Q: The target is an SCP2 domain-containing protein from Pseudonocardiaceae.

Target sequence: MPDEPELGAFDAFARSIDIGKLDPGQFVRLIETMDMLGKAGTGVELSALRTSTFIRIIEQASVTQLDALMAHAVLRPVVLAELFERMGRHVKPGAPDLVLHWRFTGGCEAGGYDRYQTVIENGQCSSGIVQDRDPRATVTIVPTDFLKVATGNASAPLLFLRGRVKVKGDIPCVANFPNHFDLSSP

Starting nanobody, numbered sequentially along its chain: DVQLVESGGGLVQPGGSLRLSCAASGRSLSFLLAGWFRQAPGKEREFIGAIEGVSGKKYYALSEKGRFTISRDNSKNTLYLQMNSLRPEDTAVYYCAAVDLDGGDKGLGKYWGQGTLVTVSS

Predicted complex (target, then binder):
């Protein structure tokens, strides 16, 4: 059988890449290559990275790099799903029950938004594209901003002040939402 | 309600420096996210930088990196913007703004000052 890369070695390699030195096209091709290799069954994929490595990639990436990534119709849902999956694994035990609807701008779907739902219930968090629960709030946000806030690399109150986040419903609930997650923990 | 009053604007020559002040009342800055914006004629309002009240963490727009410094004095409940190496394109009305998450289900979660004019010209 051909040798497969060890998950630890792939994670170490991913951490060695100077993301900030890539142009936006190179950054998108890097993520695309990981996705293609994962679909080929090599074990090289975003989900194989430690959460700390995933967050480091988002932290090191420029707004221009992330915007280019979120403009890619195939990679955009892959990256968003990966973030939501990691959020679900890292929800804090005391997080309150809530339902949020998300509208990510620049989507390829009808109306120009990608739509997601997040449910926190009994200390468990799940997210998906099916919006079958009544939300406490609906949040309209640029996906690059969402990536930055969710990984602790931007301030939700600041984005609200700047008019980059639109909220219908319980504004304090939305502002506190990132505090229910600890993506820095192992 | 939170009130924000800017001062310190005026005429300054290119290459000069200026410090703007924003006196806050009605709420301690230590409980607000507060910052500076500017708007040049015919342009959209532009974010400069902000300080989060509890953590003290500072945020800067990338374009202003290194020339502008935001600070605060909690004993005077005052936010400052130190502007160095000023250029004619820095000419704008400068606004202080804040968010109080606990204050605003009536659409009152954001607060803005009236602005102070900074003109950079020979």
């Amino acid at each position: 059988m051909p040798d497969e890369p060890e998950l630890g070695a792939f994670d170490a390699f991913a951490r060695s890449i100077d993301i900030g030195k890539l142009d936006p096209g190179q950054f998108v091709r890097l993520i695309e290559t990981m996705d293609m290799l994962g679909k080929a069954g090599t074990g090289v994929e975003l989900s194989a990275l430690r959460t700390s490595t995933f967050i480091r990639i988002i932290e090191q990436a420029s707004v221009t790099q992330l915007d280019a990534l979120m403009a890619h119709a195939v990679l955009r849902p892959v990256v968003l799903a990966e973030l939501f999956e990691r959020m679900g694994r890292h929800v804090k035990p005391g997080a309150p029950d809530l339902v949020l609807h998300w509208r990510f701008t620049g989507g390829c779907e009808a109306g120009g938004y990608d739509r997601y739902q997040t449910v926190i219930e009994n200390g468990q968090c799940s997210s998906g594209i099916v919006q079958d629960r009544d939300p406490r709030a609906t949040v309209t946000i640029v996906p690059t901003d969402f990536l930055k806030v969710a990984t602790g690399n931007a301030s939700a109150p600041l984005l609200f002040l700047r008019g980059r986040v639109k909220v219908k419903g319980d504004i304090p609930c939305v502002a506190n939402f990132p505090n229910h997650f600890d993506l820095s923990s192992p | 309600d939170v009130q924000l009053v800017e001062s310190g604007g005026g005429l300054v020559q290119p290459g000069g420096s200026l410090r703007l002040s924003c006196a806050a009342s009605g709420r301690s800055l230590s409980f607000l996210l507060a910052g500076w914006f500017r708007q040049a004629p015919g342009k959209e309002r532009e974010f400069i930088g902000a300080i989060e009240g509890v953590s003290g963490k500072k945020y800067y727009a990338l374009s202003e990196k290194g020339r502008f410094t935001i600070s605060r004095d909690n004993s005077k409940n005052t936010l400052y913007l130190q502007m160095n190496s000023l250029r004619p394109e820095d000419t704008a009305v400068y606004y202080c703004a804040a968010v109080d998450l606990d204050g605003g289900d009536k659409g009152l979660g954001k607060y803005w000052g009236q602005g102070t004019l900074v003109t950079v010209s020979s």

All structures and binding outcomes here come from computation, not experiment.

What does Val99Phe in the binder's CDR3 do?

A: Predicted binding is weaker. Val99 rests against the target's Phe160 and Leu161, and with phenylalanine the binder has no reliable placement. The ring is probably too bulky. The starting design remains the parent sequence, which changes only when a step improves on it.

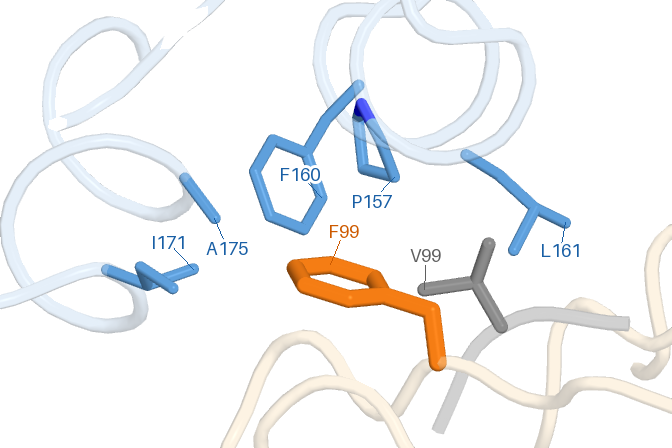
Val99Phe is shown with the old side chain gray, the new one orange, and target residues, including Phe160 and Leu161, blue. Each close-up shows one of several predicted models, with close polar atoms joined by dashes; the description keeps to bonds found in a majority of the models.

Q: What about Leu33Thr in CDR1?

A: The modelled interaction gets stronger, and Thr33 is carried forward. Leucine touches the target's Pro157 and Leu158, while threonine keeps only Pro157, and binder Ala97 loses target Leu161. Lost contacts don't explain a gain, though a smaller side chain may fit more comfortably.

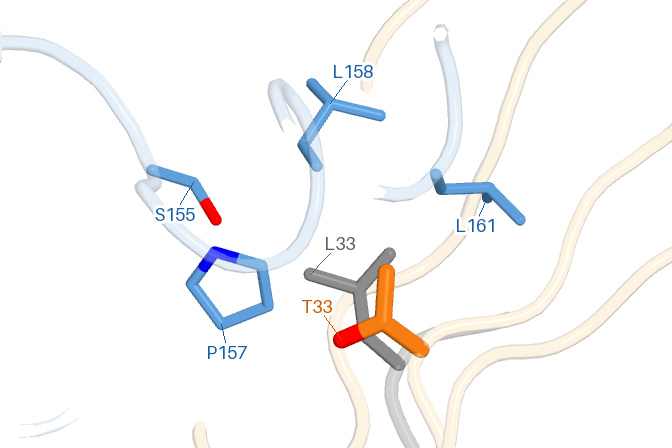
Leu33Thr is shown with target Pro157 and Leu158.

Q: And Lys110Val in CDR3?

A: It makes predicted binding weaker. Both residues touch target Leu161, but lysine also hydrogen-bonds to the backbone of target Phe160. Valine's hydrocarbon side chain cannot do that, which likely explains the loss.

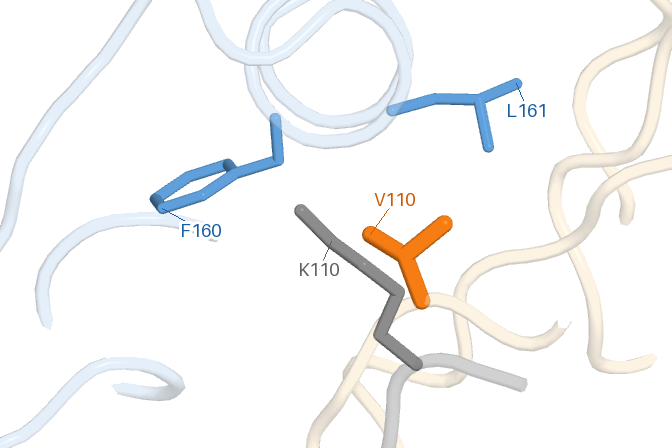
Lys110Val appears beside target Phe160 and Leu161.

Q: How do Gly35Pro in CDR1 and Lys106Gln in CDR3 fare together?

A: The modelled interaction gets much weaker. Gly35 grazes target Leu161, Lys106 has no consistent partner, and the variant cannot be placed with confidence. Proline may distort the backbone, but this step doesn't separate the mutations.

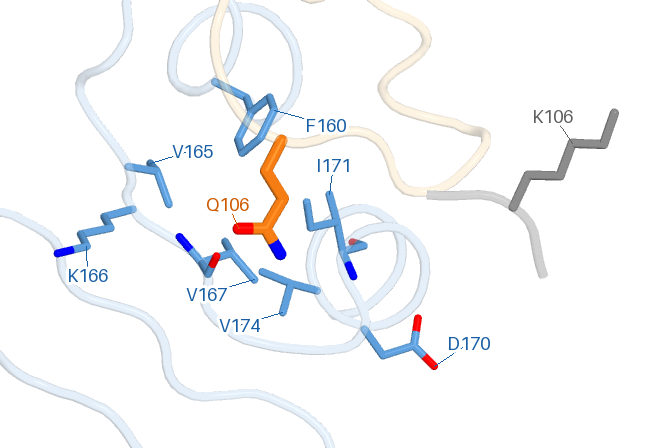
Lys106Gln is overlaid on the parent's pose, with target Lys166, Val167 and Asp170.

Q: What happens with Leu101Asn, Gly107Pro and Leu108Lys, all in CDR3?

A: Predicted binding is far weaker. In the parent sequence, Leu101 lies against target Pro157 and Ala175, Gly107 brushes target Pro172, and Leu108 meets target Ile171. No dependable arrangement emerges for the variant. Polar side chains probably suit this nonpolar patch poorly, and proline may also strain the loop.

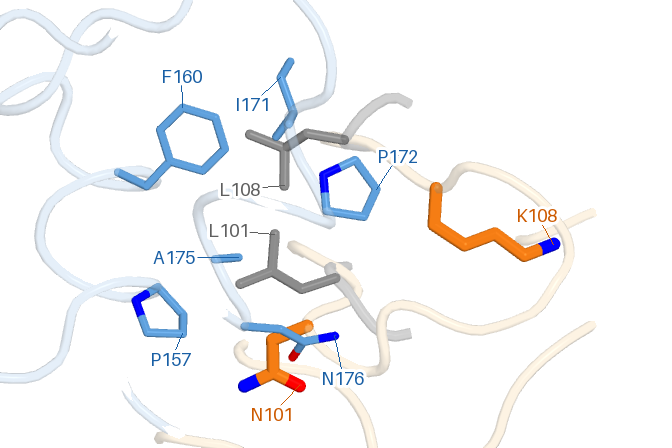
Leu101Asn and Leu108Lys are shown with target Pro157, Ile171 and Ala175.

Q: And Ala50Phe in CDR2 with Leu108Val?

A: This pair makes the modelled interaction much weaker. Ala50 only skims target Leu158 and Leu161, while Leu108 leans on target Ile171. The variant's position is too uncertain to show which mutation is responsible.

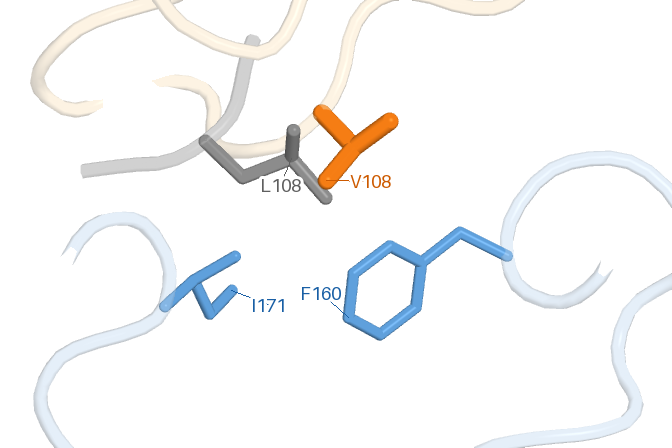
Leu108Val appears with target Phe160 and Ile171.

Q: What does Ala50Phe do alone?

A: Predicted binding is again far weaker, with no trustworthy placement, so this mutation is enough for a large loss. Alanine's methyl group already lies close to target Leu158 and Leu161, suggesting there is no room for a ring.

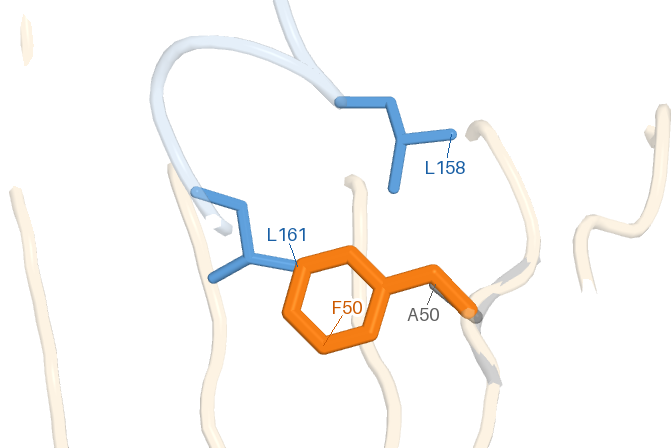
Ala50Phe is overlaid on the parent's pose beside target Leu158 and Leu161.

Q: And Leu108Val alone?

A: The modelled interaction is about the same, so Leu108 stays. Valine keeps target Ile171 and adds Pro172. A smaller hydrophobic residue seems tolerated here, which points to Ala50Phe as the trouble in the pair.

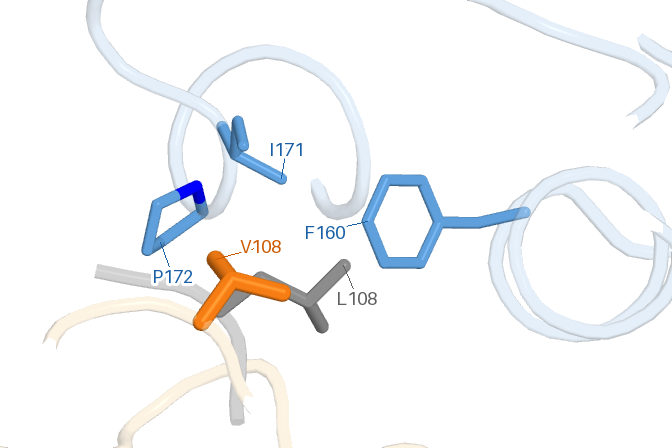
Leu108Val is shown with target Ile171 and Pro172.

Q: What comes of Thr33Leu with Ala34Thr in CDR1?

A: Weaker predicted binding. Leu33 regains target Leu158, while binder position 34 loses its faint touch on target Leu161. Binder Ala50 and Ala97 gain contacts with target Leu158 and Leu161 respectively, so extra contacts need not mean a better fit. The result agrees with the earlier preference for Thr33, though Thr34 may contribute.

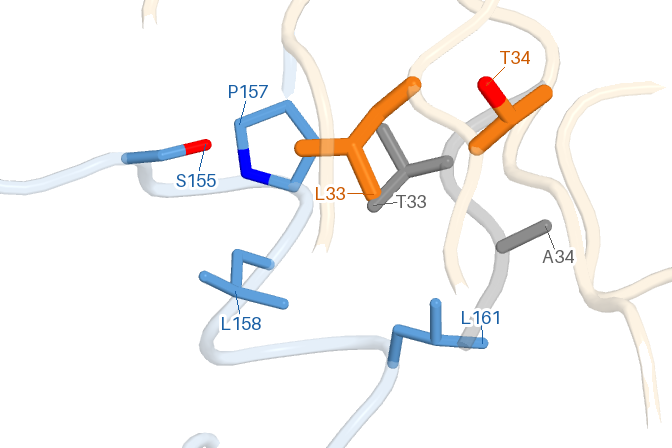
Thr33Leu and Ala34Thr appear with target Pro157, Leu158 and Leu161.

Q: How about Ala34Val?

A: Predicted binding is essentially unchanged, and the mutation is not kept. Valine makes no steady contact where alanine grazed target Leu161. Binder Thr33 and Ala50 pick up target Leu158, and binder Tyr59 reaches target Ala154, without evident benefit.

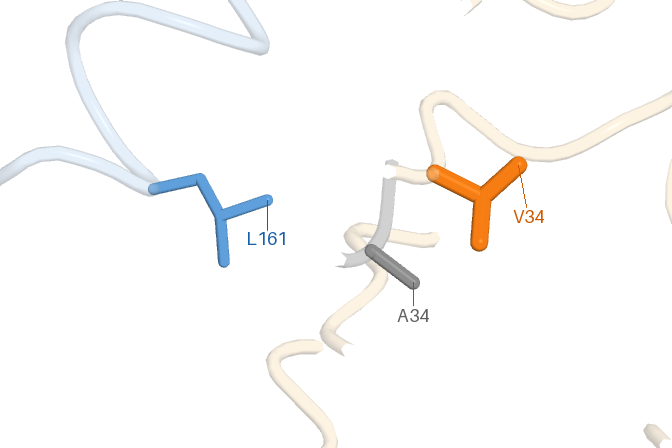
Ala34Val is shown with target Leu161.

Q: What about Asp105Arg and Leu108Trp in CDR3?

A: Together they make the modelled interaction stronger, and both join the parent sequence. Trp108 spans target Ile171 and Pro172, where leucine met only Ile171. Its broad ring plausibly covers this nonpolar surface better. Neither residue at binder position 105 contacts the target steadily, but the charge reversal could still matter.

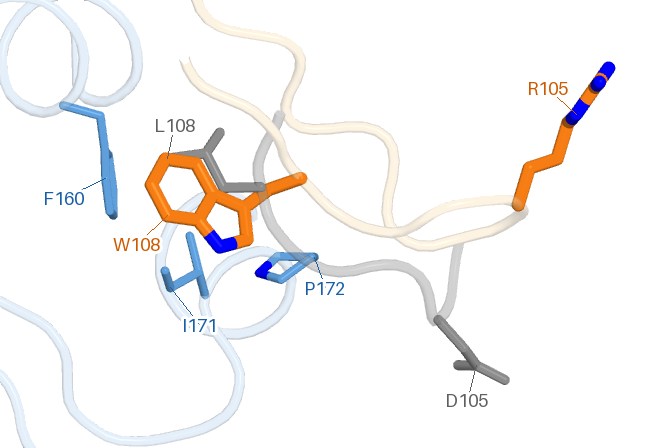
Leu108Trp and Asp105Arg appear with target Ile171 and Pro172.

Q: And Tyr59Phe in CDR2, with Leu101Val and Gly103Pro in CDR3?

A: Predicted binding is stronger, and all three are carried forward. Phe59, lacking the hydroxyl, keeps target Ser155 and Leu158 and adds the target's loop residues Asn153 and Ala154. Val101 retains target Pro157 and Ala175 and gains a backbone hydrogen bond to target Asn176. Pro103 also rests on that asparagine, where glycine had no stable contact, and may stiffen CDR3.

Elsewhere, binder Ala50 and Ala97 settle against target Leu158 and Leu161, while binder Lys110 loses a hydrogen bond to the latter's backbone. No single mutation can take the credit.

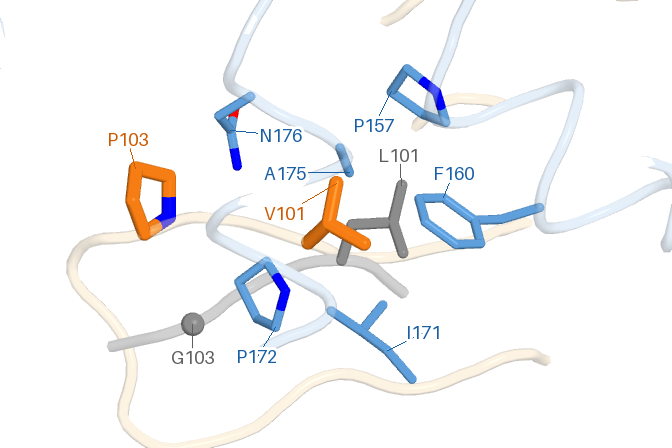
Leu101Val and Gly103Pro are shown with target Pro157, Ala175 and Asn176.

Q: What follows from Phe59Tyr with Gly109Gln in CDR3?

A: The modelled interaction gets weaker. Tyr59 loses target Asn153 and Ala154, and binder position 109 has no regular partner either way. Binder Trp108 gains contacts, but Thr33 loses target Pro157, and Val101 loses target Ala175 and the bond to Asn176. Either the hydroxyl or the loss of a flexible glycine could be shifting the binder.

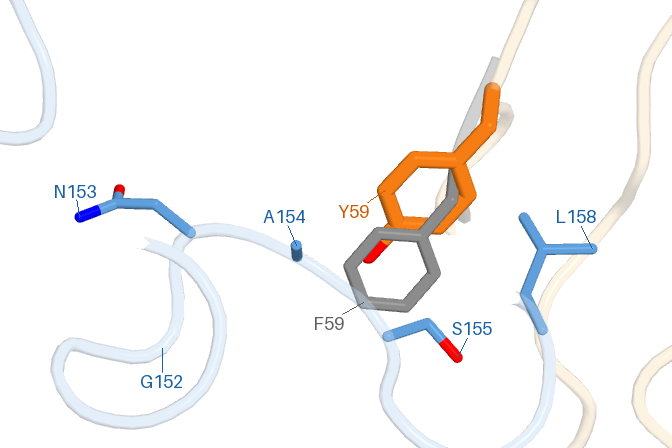
Phe59Tyr appears with target Asn153, Ala154, Ser155 and Leu158.

Q: How does Thr33Leu do by itself in this parent sequence?

A: Predicted binding is weaker. Both residues touch target Pro157 and Leu158, but the binder's CDR2 loosens: Ala50 leaves target Leu158, Phe59 leaves target Ala154, and Glu52 loses its hydrogen bond to target Ser155. The larger leucine may nudge the binder aside, and new Trp108 contacts don't compensate.

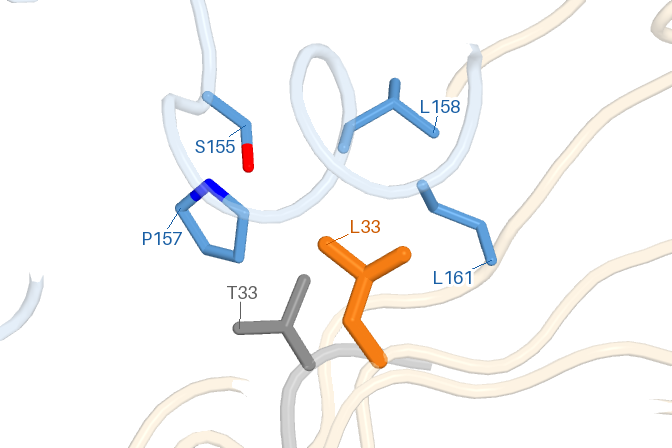
Thr33Leu is shown with target Ser155, Pro157 and Leu158.

Q: And Val99His with Lys110Leu?

A: The modelled interaction gets far weaker. Val99 sits against target Pro157 and Leu161, Lys110 bonds to target Phe160's backbone, and the variant finds no convincing placement. A ring at 99 and a nonpolar residue at 110 each echo an earlier loss, so both may contribute.

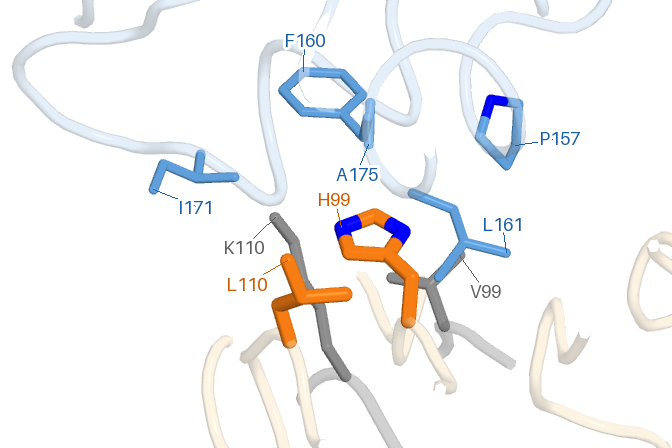
Val99His and Lys110Leu appear with target Pro157, Phe160 and Leu161.

Q: What if Thr33Leu and Phe59Tyr are combined?

A: That leaves predicted binding weaker. Each position keeps only target Leu158, giving up Pro157 for Leu33 and the target's Asn153 to Ser155 stretch for Tyr59. Binder Glu52 again loses its hydrogen bond. Since Thr33Leu alone is unfavorable, tyrosine's share is uncertain.

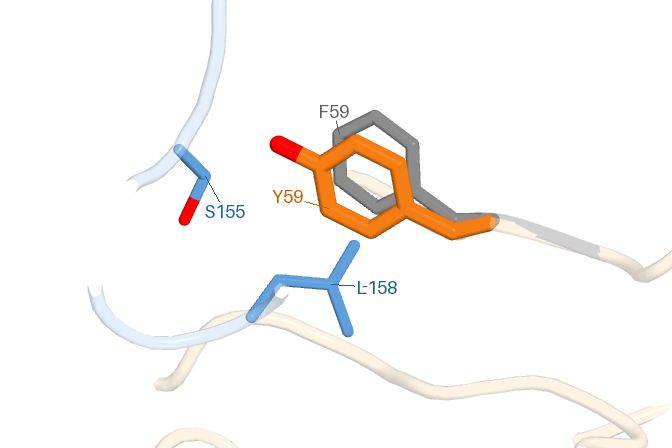
Phe59Tyr is shown with target Ser155 and Leu158, the parent overlaid on the new pose.

Q: What do Val101Glu and Trp108Leu do?

A: They make the modelled interaction much weaker. Glu101 keeps target Pro157 but loses Ala175 and the bond to Asn176. Leu108 hardly reaches target Ile171, whereas tryptophan covered it and Pro172. A charge on this nonpolar patch and reduced coverage are both plausible causes.

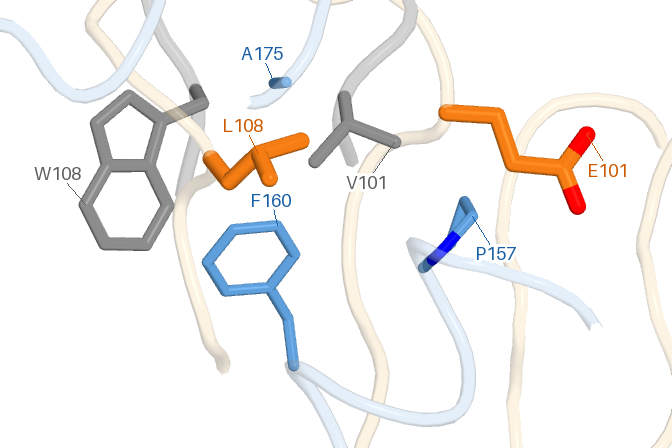
Val101Glu and Trp108Leu appear with target Pro157, Phe160 and Ala175, the parent overlaid on the new pose.

Q: And Glu52Asn in CDR2?

A: Predicted binding is far weaker. Glutamate hydrogen-bonds to target Ser155, which the shorter, neutral asparagine only brushes. Binder Thr33 also loses target Pro157, and Val101 loses target Ala175 and Asn176, although binder Trp108 gains contacts. Glutamate's reach and charge may help hold the whole interface in register.

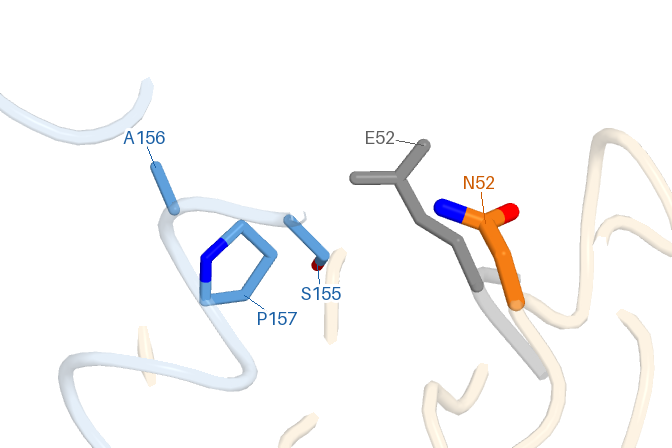
Glu52Asn is shown with target Ser155, Ala156 and Pro157.

Q: Which design comes out best overall?

A: The one carrying Leu33Thr, Tyr59Phe, Leu101Val, Gly103Pro, Asp105Arg and Leu108Trp. Its predicted binding is far stronger than the starting design's, and its interface is modelled with moderate confidence.

Its sequence: DVQLVESGGGLVQPGGSLRLSCAASGRSLSFLTAGWFRQAPGKEREFIGAIEGVSGKKFYALSEKGRFTISRDNSKNTLYLQMNSLRPEDTAVYYCAAVDVDPGRKGWGKYWGQGTLVTVSS

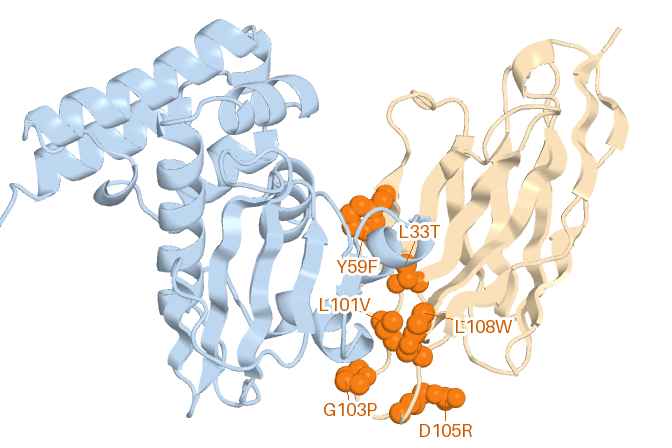
The whole complex shows the target pale blue and the binder pale orange, with side chains that differ from the start as orange spheres.

Q: What does this target want from a binder?

A: The predictions favor close, mostly nonpolar coverage of the target's helical Pro157, Leu158, Phe160 and Leu161, using compact binder residues: Thr33, Ala50, Ala97 and Val99. The binder's framework Phe37 and Phe47, never varied, add aromatic contacts extending to target Arg162. Two long polar binder residues appear important, Glu52 for target Ser155 and Lys110 for target Phe160's backbone.

Binder Val101, Pro103 and Trp108 cover the target's Ile171 to Asn176 region, and binder Phe59 meets the target's Asn153 to Ser155 loop, though these are favored only as parts of combined mutations. The predictions argue against rings at binder positions 50 and 99, leucine at 33, and giving up the hydrogen bonds at 52 and 110. Less certainly, they disfavor polar or charged residues at 101 and 108, and proline at 35 or 107.